Biochemist: This site mixes exposed leucines and aromatic rings with charged side chains and loop backbone. How does a binder cover the greasy parts while satisfying the polar ones?

Structural biologist: That is the problem posed by our target, a methylated-DNA-[protein]-cysteine S-methyltransferase DNA binding domain-containing protein from Terriglobia. All structures and outcomes here are computed predictions, untested by experiment.

Biochemist: The target sequence is: MSWLPVFRLVKRIPRGRVITYGDVARALRLPGGARSAGRAMAACPSGKGIPWYRVVGAGGRLLIREPYASLQRQLLRADGVTFLGARIDLKQHAWKITSARRKR

The starting design, a 94-residue minibinder, is: MKDIKKLIKKALKKAGIDEEIFDTIDYDEELNVFIGTSKKYSGLIAIHLYKKDGKNYAAITFRIDKNGDPTETIETVELEISDEELEELEKLMQ

Modelled complex:
Amino acid sequence: MSWLPVFRLVKRIPRGRVITYGDVARALRLPGGARSAGRAMAACPSGKGIPWYRVVGAGGRLLIREPYASLQRQLLRADGVTFLGARIDLKQHAWKITSARRKR
Amino acid sequence: MKDIKKLIKKALKKAGIDEEIFDTIDYDEELNVFIGTSKKYSGLIAIHLYKKDGKNYAAITFRIDKNGDPTETIETVELEISDEELEELEKLMQ
Repeated sequence: MSWLPVFRLVKRIPRGRVITYGDVARALRLPGGARSAGRAMAACPSGKGIPWYRVVGAGGRLLIREPYASLQRQLLRADGVTFLGARIDLKQHAWKITSARRKR
Repeated sequence: MKDIKKLIKKALKKAGIDEEIFDTIDYDEELNVFIGTSKKYSGLIAIHLYKKDGKNYAAITFRIDKNGDPTETIETVELEISDEELEELEKLMQ
């Protein structure tokens, strides 16, 4: 199975917006849910311009391992993303994917 | 900044990006990132320092915009860095 659909979806996330691993999995109907989305992001290729840091954990938590956790926080802050303590303010920054705008 | 600019050029090359893409590189203290600018491009350069197996490393992400164009380039590389590069970065960064 190719993770390419995950990378194509992630590449569409606008600056200043985020989605969760669960949202990725639901949008693409990934077997294994959010864990499958996590595996896909761990396999994210270099050199393809994928804004990997715009994918976050449930509740806006940053779940990726160092050194990328610190980079993720820096990059999201630079994109104008607001944090409520350690979590992202998802009310303000969640990217709304609707099935009416998606083509499968 | 002399060693930091050399490091950033090395990282650009590793990321497959023109190492001369920026005319200037400055540090933004509020955001704790470096900003690269030129006539055509603006770039955000996020650097995280870490140690692994007794060696110093930098993980570096570029987010580069072409001025007047909504597209963005995003690339991440990791490099071993010298003690001198580490010291210079630690003096600037939070």

How would binding shift with the binder mutations L31D and A46V?

Structural biologist: L31, in a loop, rests on target A78, and A46, in strand 3, on target Q74 and L75. Binding would probably weaken sharply. The model finds no reliable placement for this candidate. Valine may crowd the target helix, or aspartate may suit a nonpolar contact poorly.

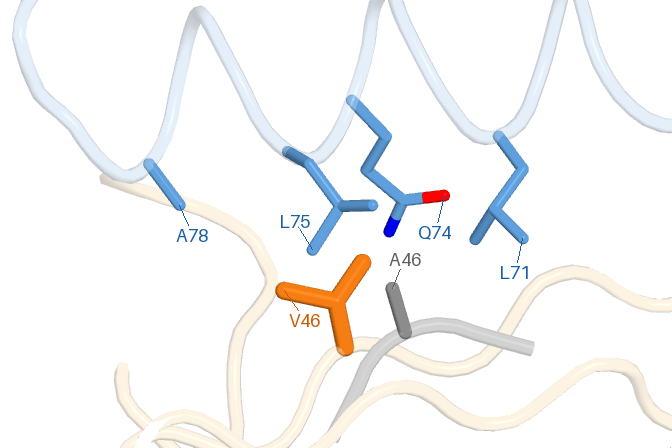
A46V near target L71, Q74, L75 and A78, with the old side chain gray, the new one orange and target residues blue. Only one of the repeated predictions is pictured each time, with dashes for its possible hydrogen bonds; the text counts only contacts that most of the models share.

Biochemist: Should I expect Y50F, R63F and M93Q to boost binding?

Structural biologist: Y50 lies against target P67, and M93 grazes target Q74. R63, in strand 4, forms a salt bridge with target D79 and leans on target R15 despite their like charges. No, expect a steep decline. The docking becomes uncertain, perhaps because phenylalanine cannot keep that bridge.

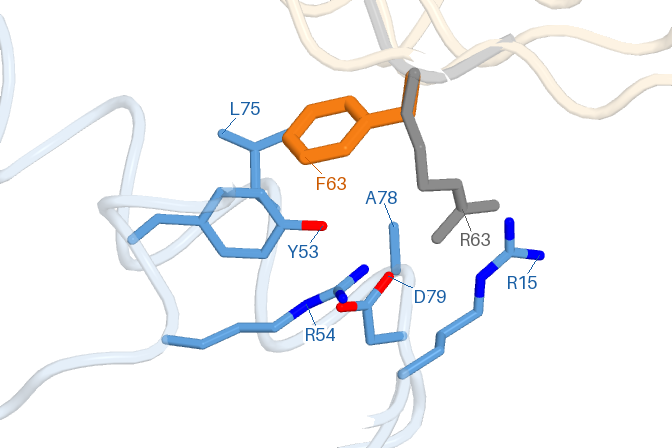
R63F, overlaid on the earlier pose, near target R15 and D79.

Biochemist: Is a candidate with E72D, I74F and E75D worse at binding?

Structural biologist: In this binder loop, E72 pairs with target R15 and R54, I74 nestles against target G49, P51 and Y53, and E75 hydrogen-bonds to target G47's backbone. Yes, it is predicted to be much worse, with no dependable complex. The shorter acids may fall short, or the ring may not fit.

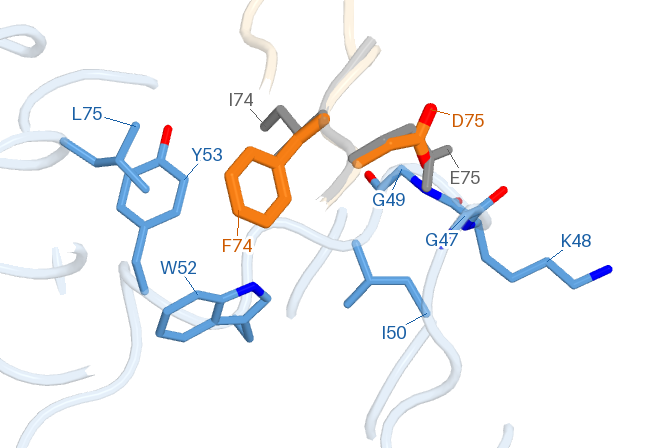
I74F and E75D near target G47, G49 and Y53.

Biochemist: What would A46Y with T61V do?

Structural biologist: A46 faces target Q74 and L75, and T61, in strand 4, also touches that leucine. Binding would likely fall a long way. No clear arrangement emerges. I suspect tyrosine is too large for alanine's space, though valine could contribute.

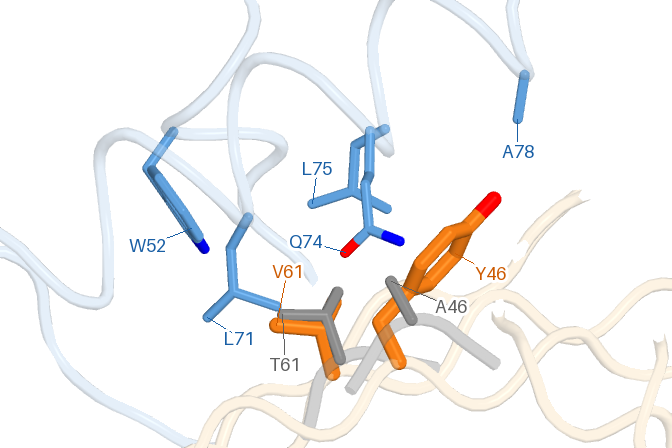
A46Y and T61V near target W52, Q74 and L75.

Biochemist: Would L31D, L44V and T76K improve binding?

Structural biologist: Both leucines contact target A78, while T76, in strand 5, hydrogen-bonds to target W52 and sits against target Y68. No, a large drop is likely. The model cannot place the binder securely. Putting charges at nonpolar or aromatic contacts may be the cost.

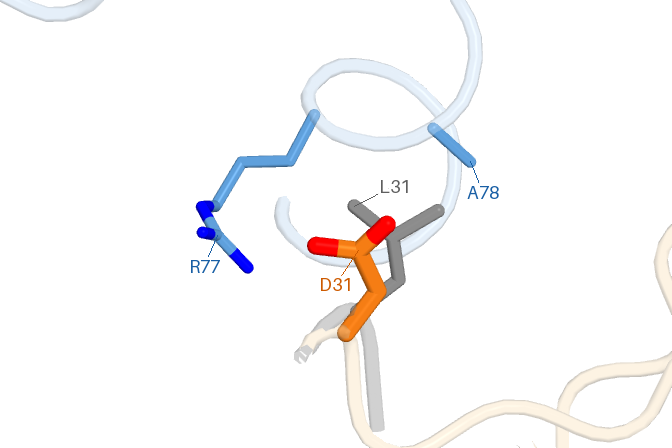
L31D, overlaid on the earlier pose, near target R77 and A78.

Biochemist: Does binding suffer with T61A, R63A and T76K?

Structural biologist: The old residues meet target L75, the R15 and D79 pair, and the W52 and Y68 rings, respectively. Yes, the prediction is far worse, and the pose is unresolved. The alanines remove packing surface and the bridging charge, so lysine need not be responsible.

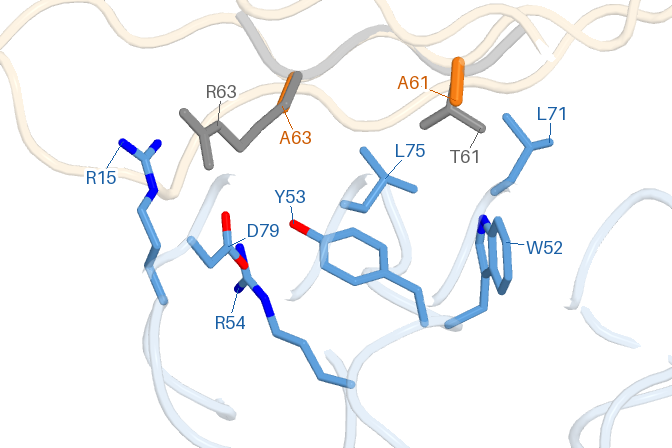
R63A and T61A, overlaid on the earlier pose, near target R15, L75 and D79.

Biochemist: How would binding respond to A59R with R63A?

Structural biologist: A59 tucks against target P67 and L71, and R63 bridges to target D79. It would probably weaken greatly. There is no trustworthy docking. An arginine at 59 presumably lands on a nonpolar patch, where it cannot replace the lost one.

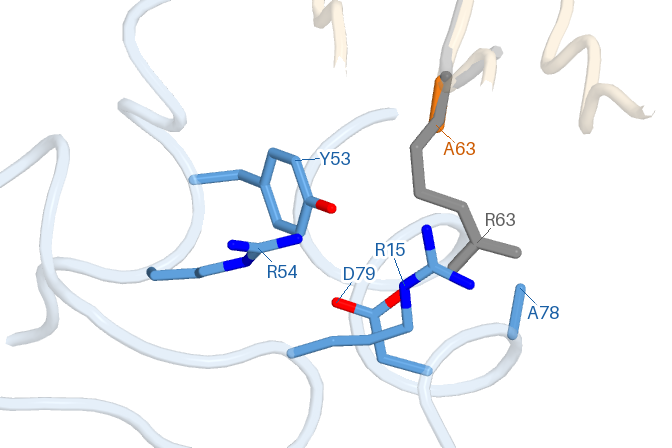
R63A, overlaid on the earlier pose, near target R15 and D79.

Biochemist: Should I expect a boost from I25V and T71E?

Structural biologist: Neither I25, in strand 1, nor T71, in a loop, touches the target consistently. Yes, a boost is likely, and this becomes the working design. The new residues make no lasting contact either, and binder L31 leaves target A78, so the contacts don't explain the gain.

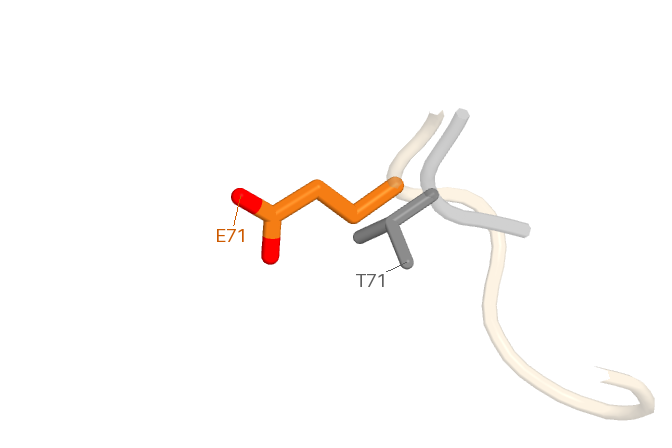
T71E, with no target residue close enough to draw.

Biochemist: Is a candidate with T61V and I74S worse than that working design?

Structural biologist: T61 touches target L75, and I74 covers target G49, P51 and Y53. Yes, it is predicted to be far worse. Valine reaches target L71 as well as L75, while serine trades isoleucine's packing for a hydrogen bond to target I50's backbone. That bond may be poor compensation for uncovering a nonpolar patch.

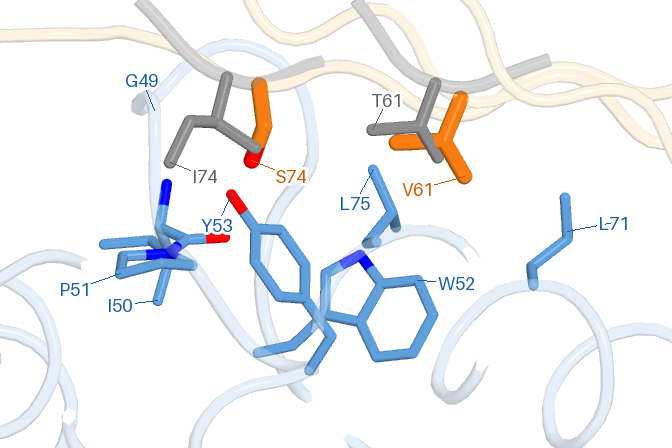
I74S and T61V near target I50, P51, Y53 and L75.

Biochemist: How would binding shift with A46I, I47D and I74Y?

Structural biologist: A46 sits on target Q74 and L75, I47 brushes target L71 and Q74, and I74 occupies the patch around target P51. It would likely weaken drastically, with no settled pose. Added bulk could obstruct the fit, and aspartate could destabilize strand 3.

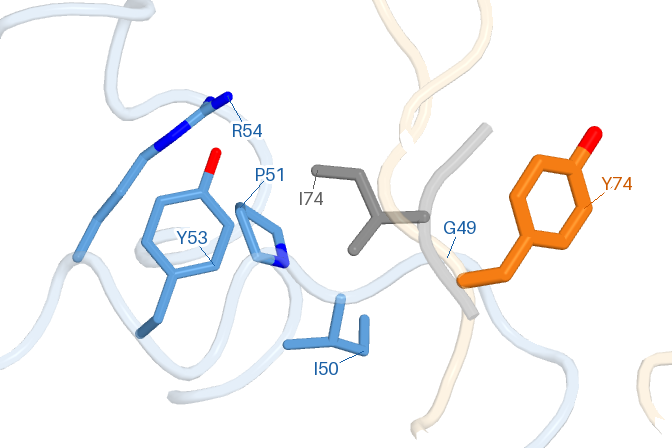
I74Y, overlaid on the earlier pose, near target G49, P51 and Y53.

Biochemist: Would R63W alone help?

Structural biologist: R63 lies along target R15 and pairs with target D79. No, expect a severe decline. The model loses any definite placement. Tryptophan removes the like-charge repulsion but also the salt bridge, and every replacement so far suggests that a long, positive side chain belongs here.

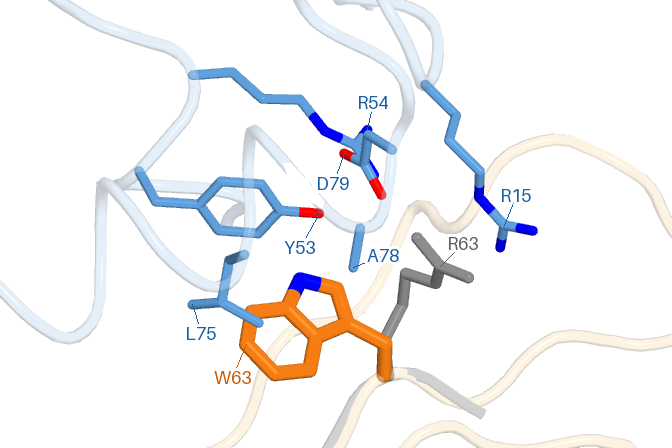
R63W, overlaid on the earlier pose, near target R15, Y53 and D79.

Biochemist: Are L44K, A46T and E72M worse for binding?

Structural biologist: L44 and A46 face the target helix carrying Q74, L75 and A78, and E72 pairs with target R15 and R54. Yes, the candidate is modelled as much worse, without a credible complex. Charge at 44 or branching at 46 could disturb the helix contact, but I can't separate these from methionine's effect.

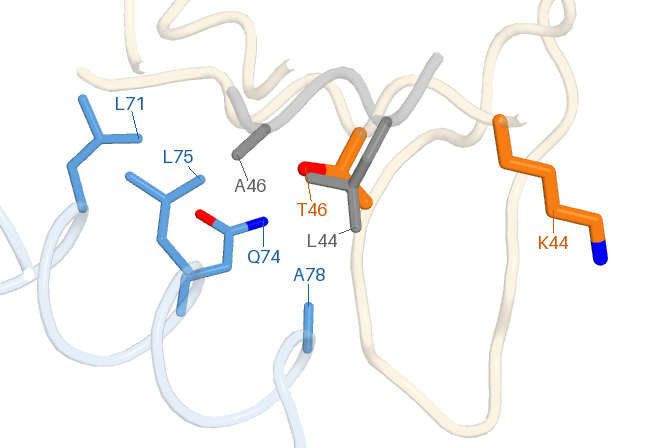
A46T and L44K, overlaid on the earlier pose, near target Q74, L75 and A78.

Biochemist: What happens with R63I, I74T and E78Y?

Structural biologist: R63 bridges to target D79, I74 lies on the patch around target P51, and E78 hydrogen-bonds to target Y68. Binding would probably drop steeply. The docking is again indeterminate, plausibly because the charge, packing and hydrogen bond are all altered together.

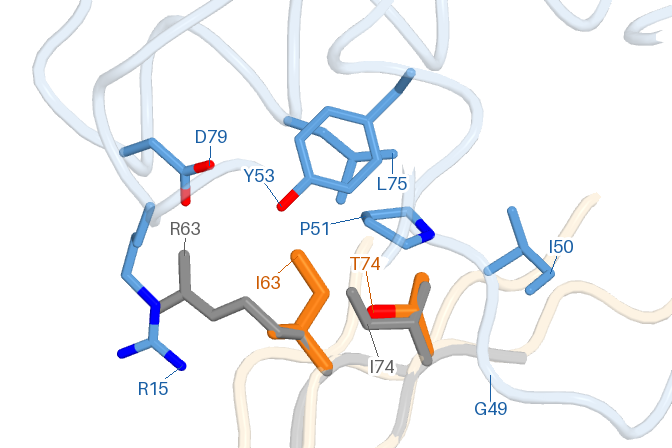
R63I and I74T, overlaid on the earlier pose, near target P51, Y53 and D79.

Biochemist: Should I expect L49P, Y50F and E72P to boost binding?

Structural biologist: L49 has no lasting target contact, Y50 rests on target P67, and E72 makes salt bridges to target R15 and R54. Yes, a boost is likely, and these mutations join the working design. P49 stays clear of the target, F50 keeps the proline contact, and P72 merely skims target G49.

Elsewhere, binder E30 gains a backbone hydrogen bond to target R77, L31 returns to target A78, and E78 settles against target Y68, while E75 stops packing on target G47. So E72's bridges appear dispensable. Proline may stiffen the loop usefully, though no single mutation can take the credit.

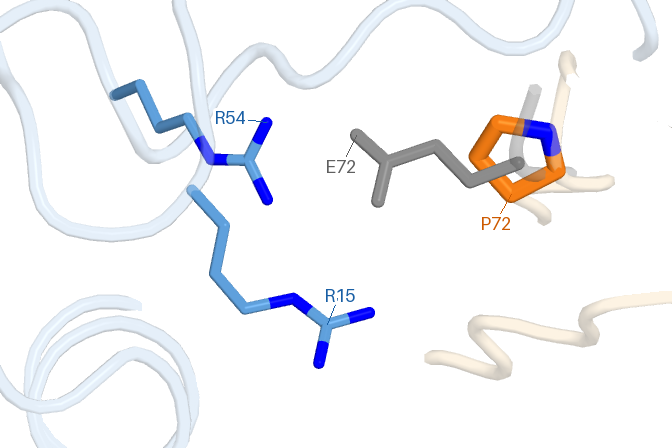
E72P near target R15 and R54.

Biochemist: Is A46R worse than this working design?

Structural biologist: A46 points its methyl group at target Q74 and L75. Yes, it is predicted to be far worse, with no convincing pose. This mutation stands alone, and it agrees with every larger residue tried here: the strand probably lies too close to the helix for more bulk.

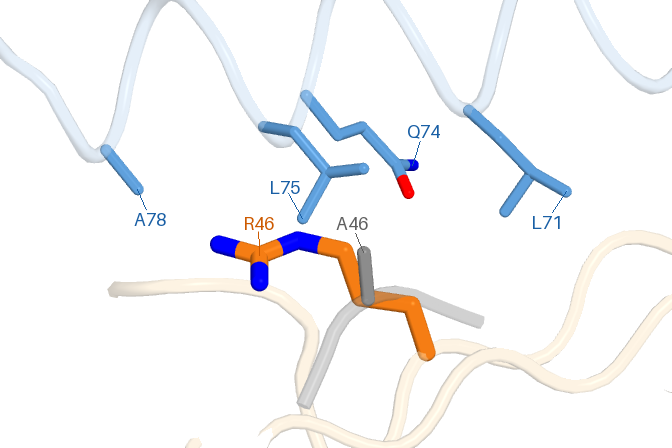
A46R near target L71, Q74, L75 and A78.

Biochemist: How would T76H shift binding?

Structural biologist: T76 hydrogen-bonds to target W52 and nestles against target Y68. It would likely weaken a great deal. The model cannot commit to a placement. Histidine, like lysine earlier, may be too big beside those rings.

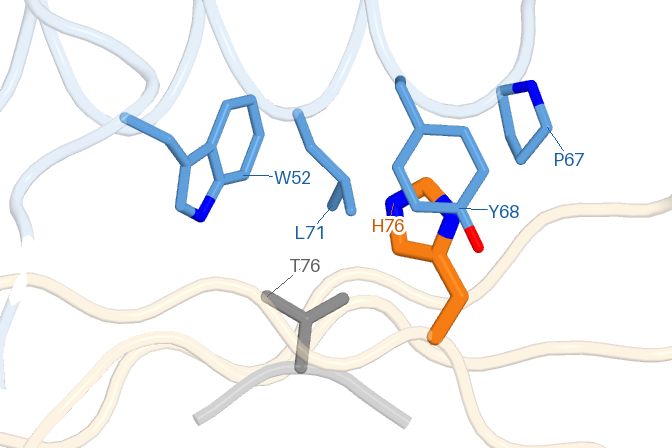
T76H, overlaid on the earlier pose, near target W52 and Y68.

Biochemist: Can I expect a gain from E75P?

Structural biologist: E75 hydrogen-bonds to the backbone of target G47. Yes, a gain is likely, and the working design takes it on. Proline only brushes target S46 and G47, but binder I74 now makes a backbone-to-backbone hydrogen bond with that glycine. Binder T73 also packs against it, and T61 reaches target W52. The altered loop may position its neighbors better.

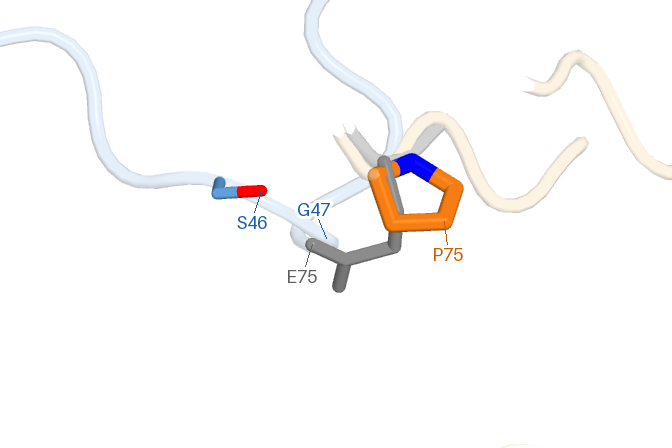
E75P near target S46 and G47.

Biochemist: Does L44V by itself make binding worse?

Structural biologist: L44 now touches target L75 and A78. No, it is predicted to be better, and it is carried forward. Valine keeps only the A78 contact, while binder A46 gains target L71. Binder R63 loses a hydrogen bond to target Y53, and T73 leaves target G47. Valine suits strands and may let this one sit closer, which suggests its companions caused the earlier decline.

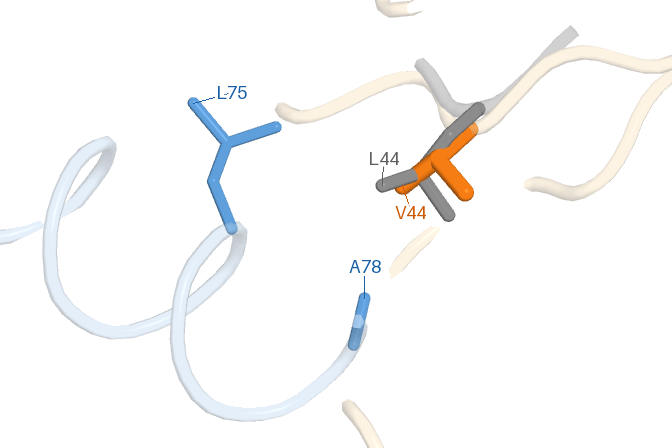
L44V near target L75 and A78.

Biochemist: How would binding shift with P75S?

Structural biologist: P75 lightly touches target S46 and G47. It would probably not shift, so the working design keeps proline. Serine makes the same glancing contacts. Perhaps the earlier gain owed more to removing the acid than to proline's rigidity, since aspartate also featured in a predicted decline.

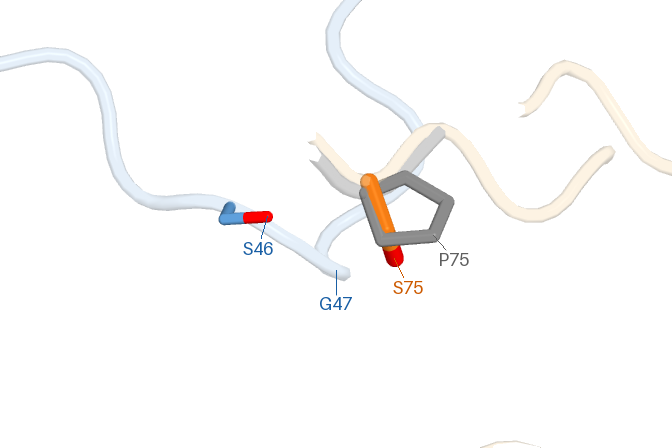
P75S near target S46 and G47.

Biochemist: Which design comes out best overall?

Structural biologist: The one carrying I25V, L44V, L49P, Y50F, T71E, E72P and E75P. It is predicted to bind far better than the start, with a confidently modelled interface in which binder E71 now pairs with target K11.

Its sequence is: MKDIKKLIKKALKKAGIDEEIFDTVDYDEELNVFIGTSKKYSGVIAIHPFKKDGKNYAAITFRIDKNGDPEPTIPTVELEISDEELEELEKLMQ

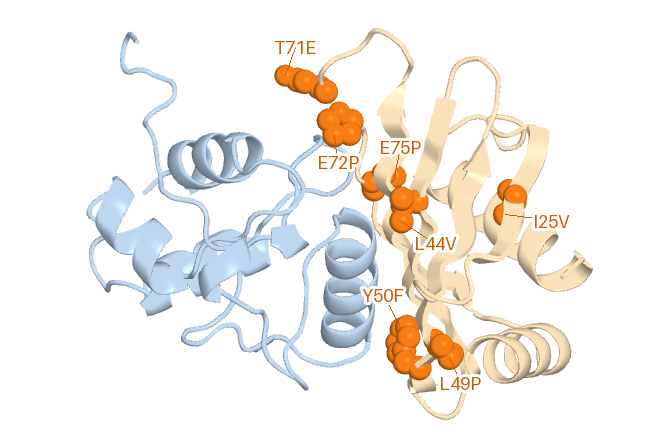
The final complex, with the target pale blue, the binder pale orange and side chains differing from the start as orange spheres.

Biochemist: So what does this target want from a binder?

Structural biologist: The predictions favor a close-lying sheet with compact side chains: binder V44, A46, A59 and T61 against the target surface formed by P67, L71, Q74, L75 and A78, with F50 on that proline. They favor binder R63 bridging to target D79 and a small residue such as threonine at 76. Less directly, they support a nonpolar I74 on target G49, P51 and Y53, with proline or serine at binder position 75. Binder D65 pairing with target R15, and E78 hydrogen-bonding to target Y68, persist but are never tested alone.

They argue against enlarging binder positions 46 or 76, replacing R63, or putting charges on the nonpolar contacts, though that last evidence comes from combined mutations. Not every salt bridge needs keeping: the predictions favor a design that gives up those of binder E72.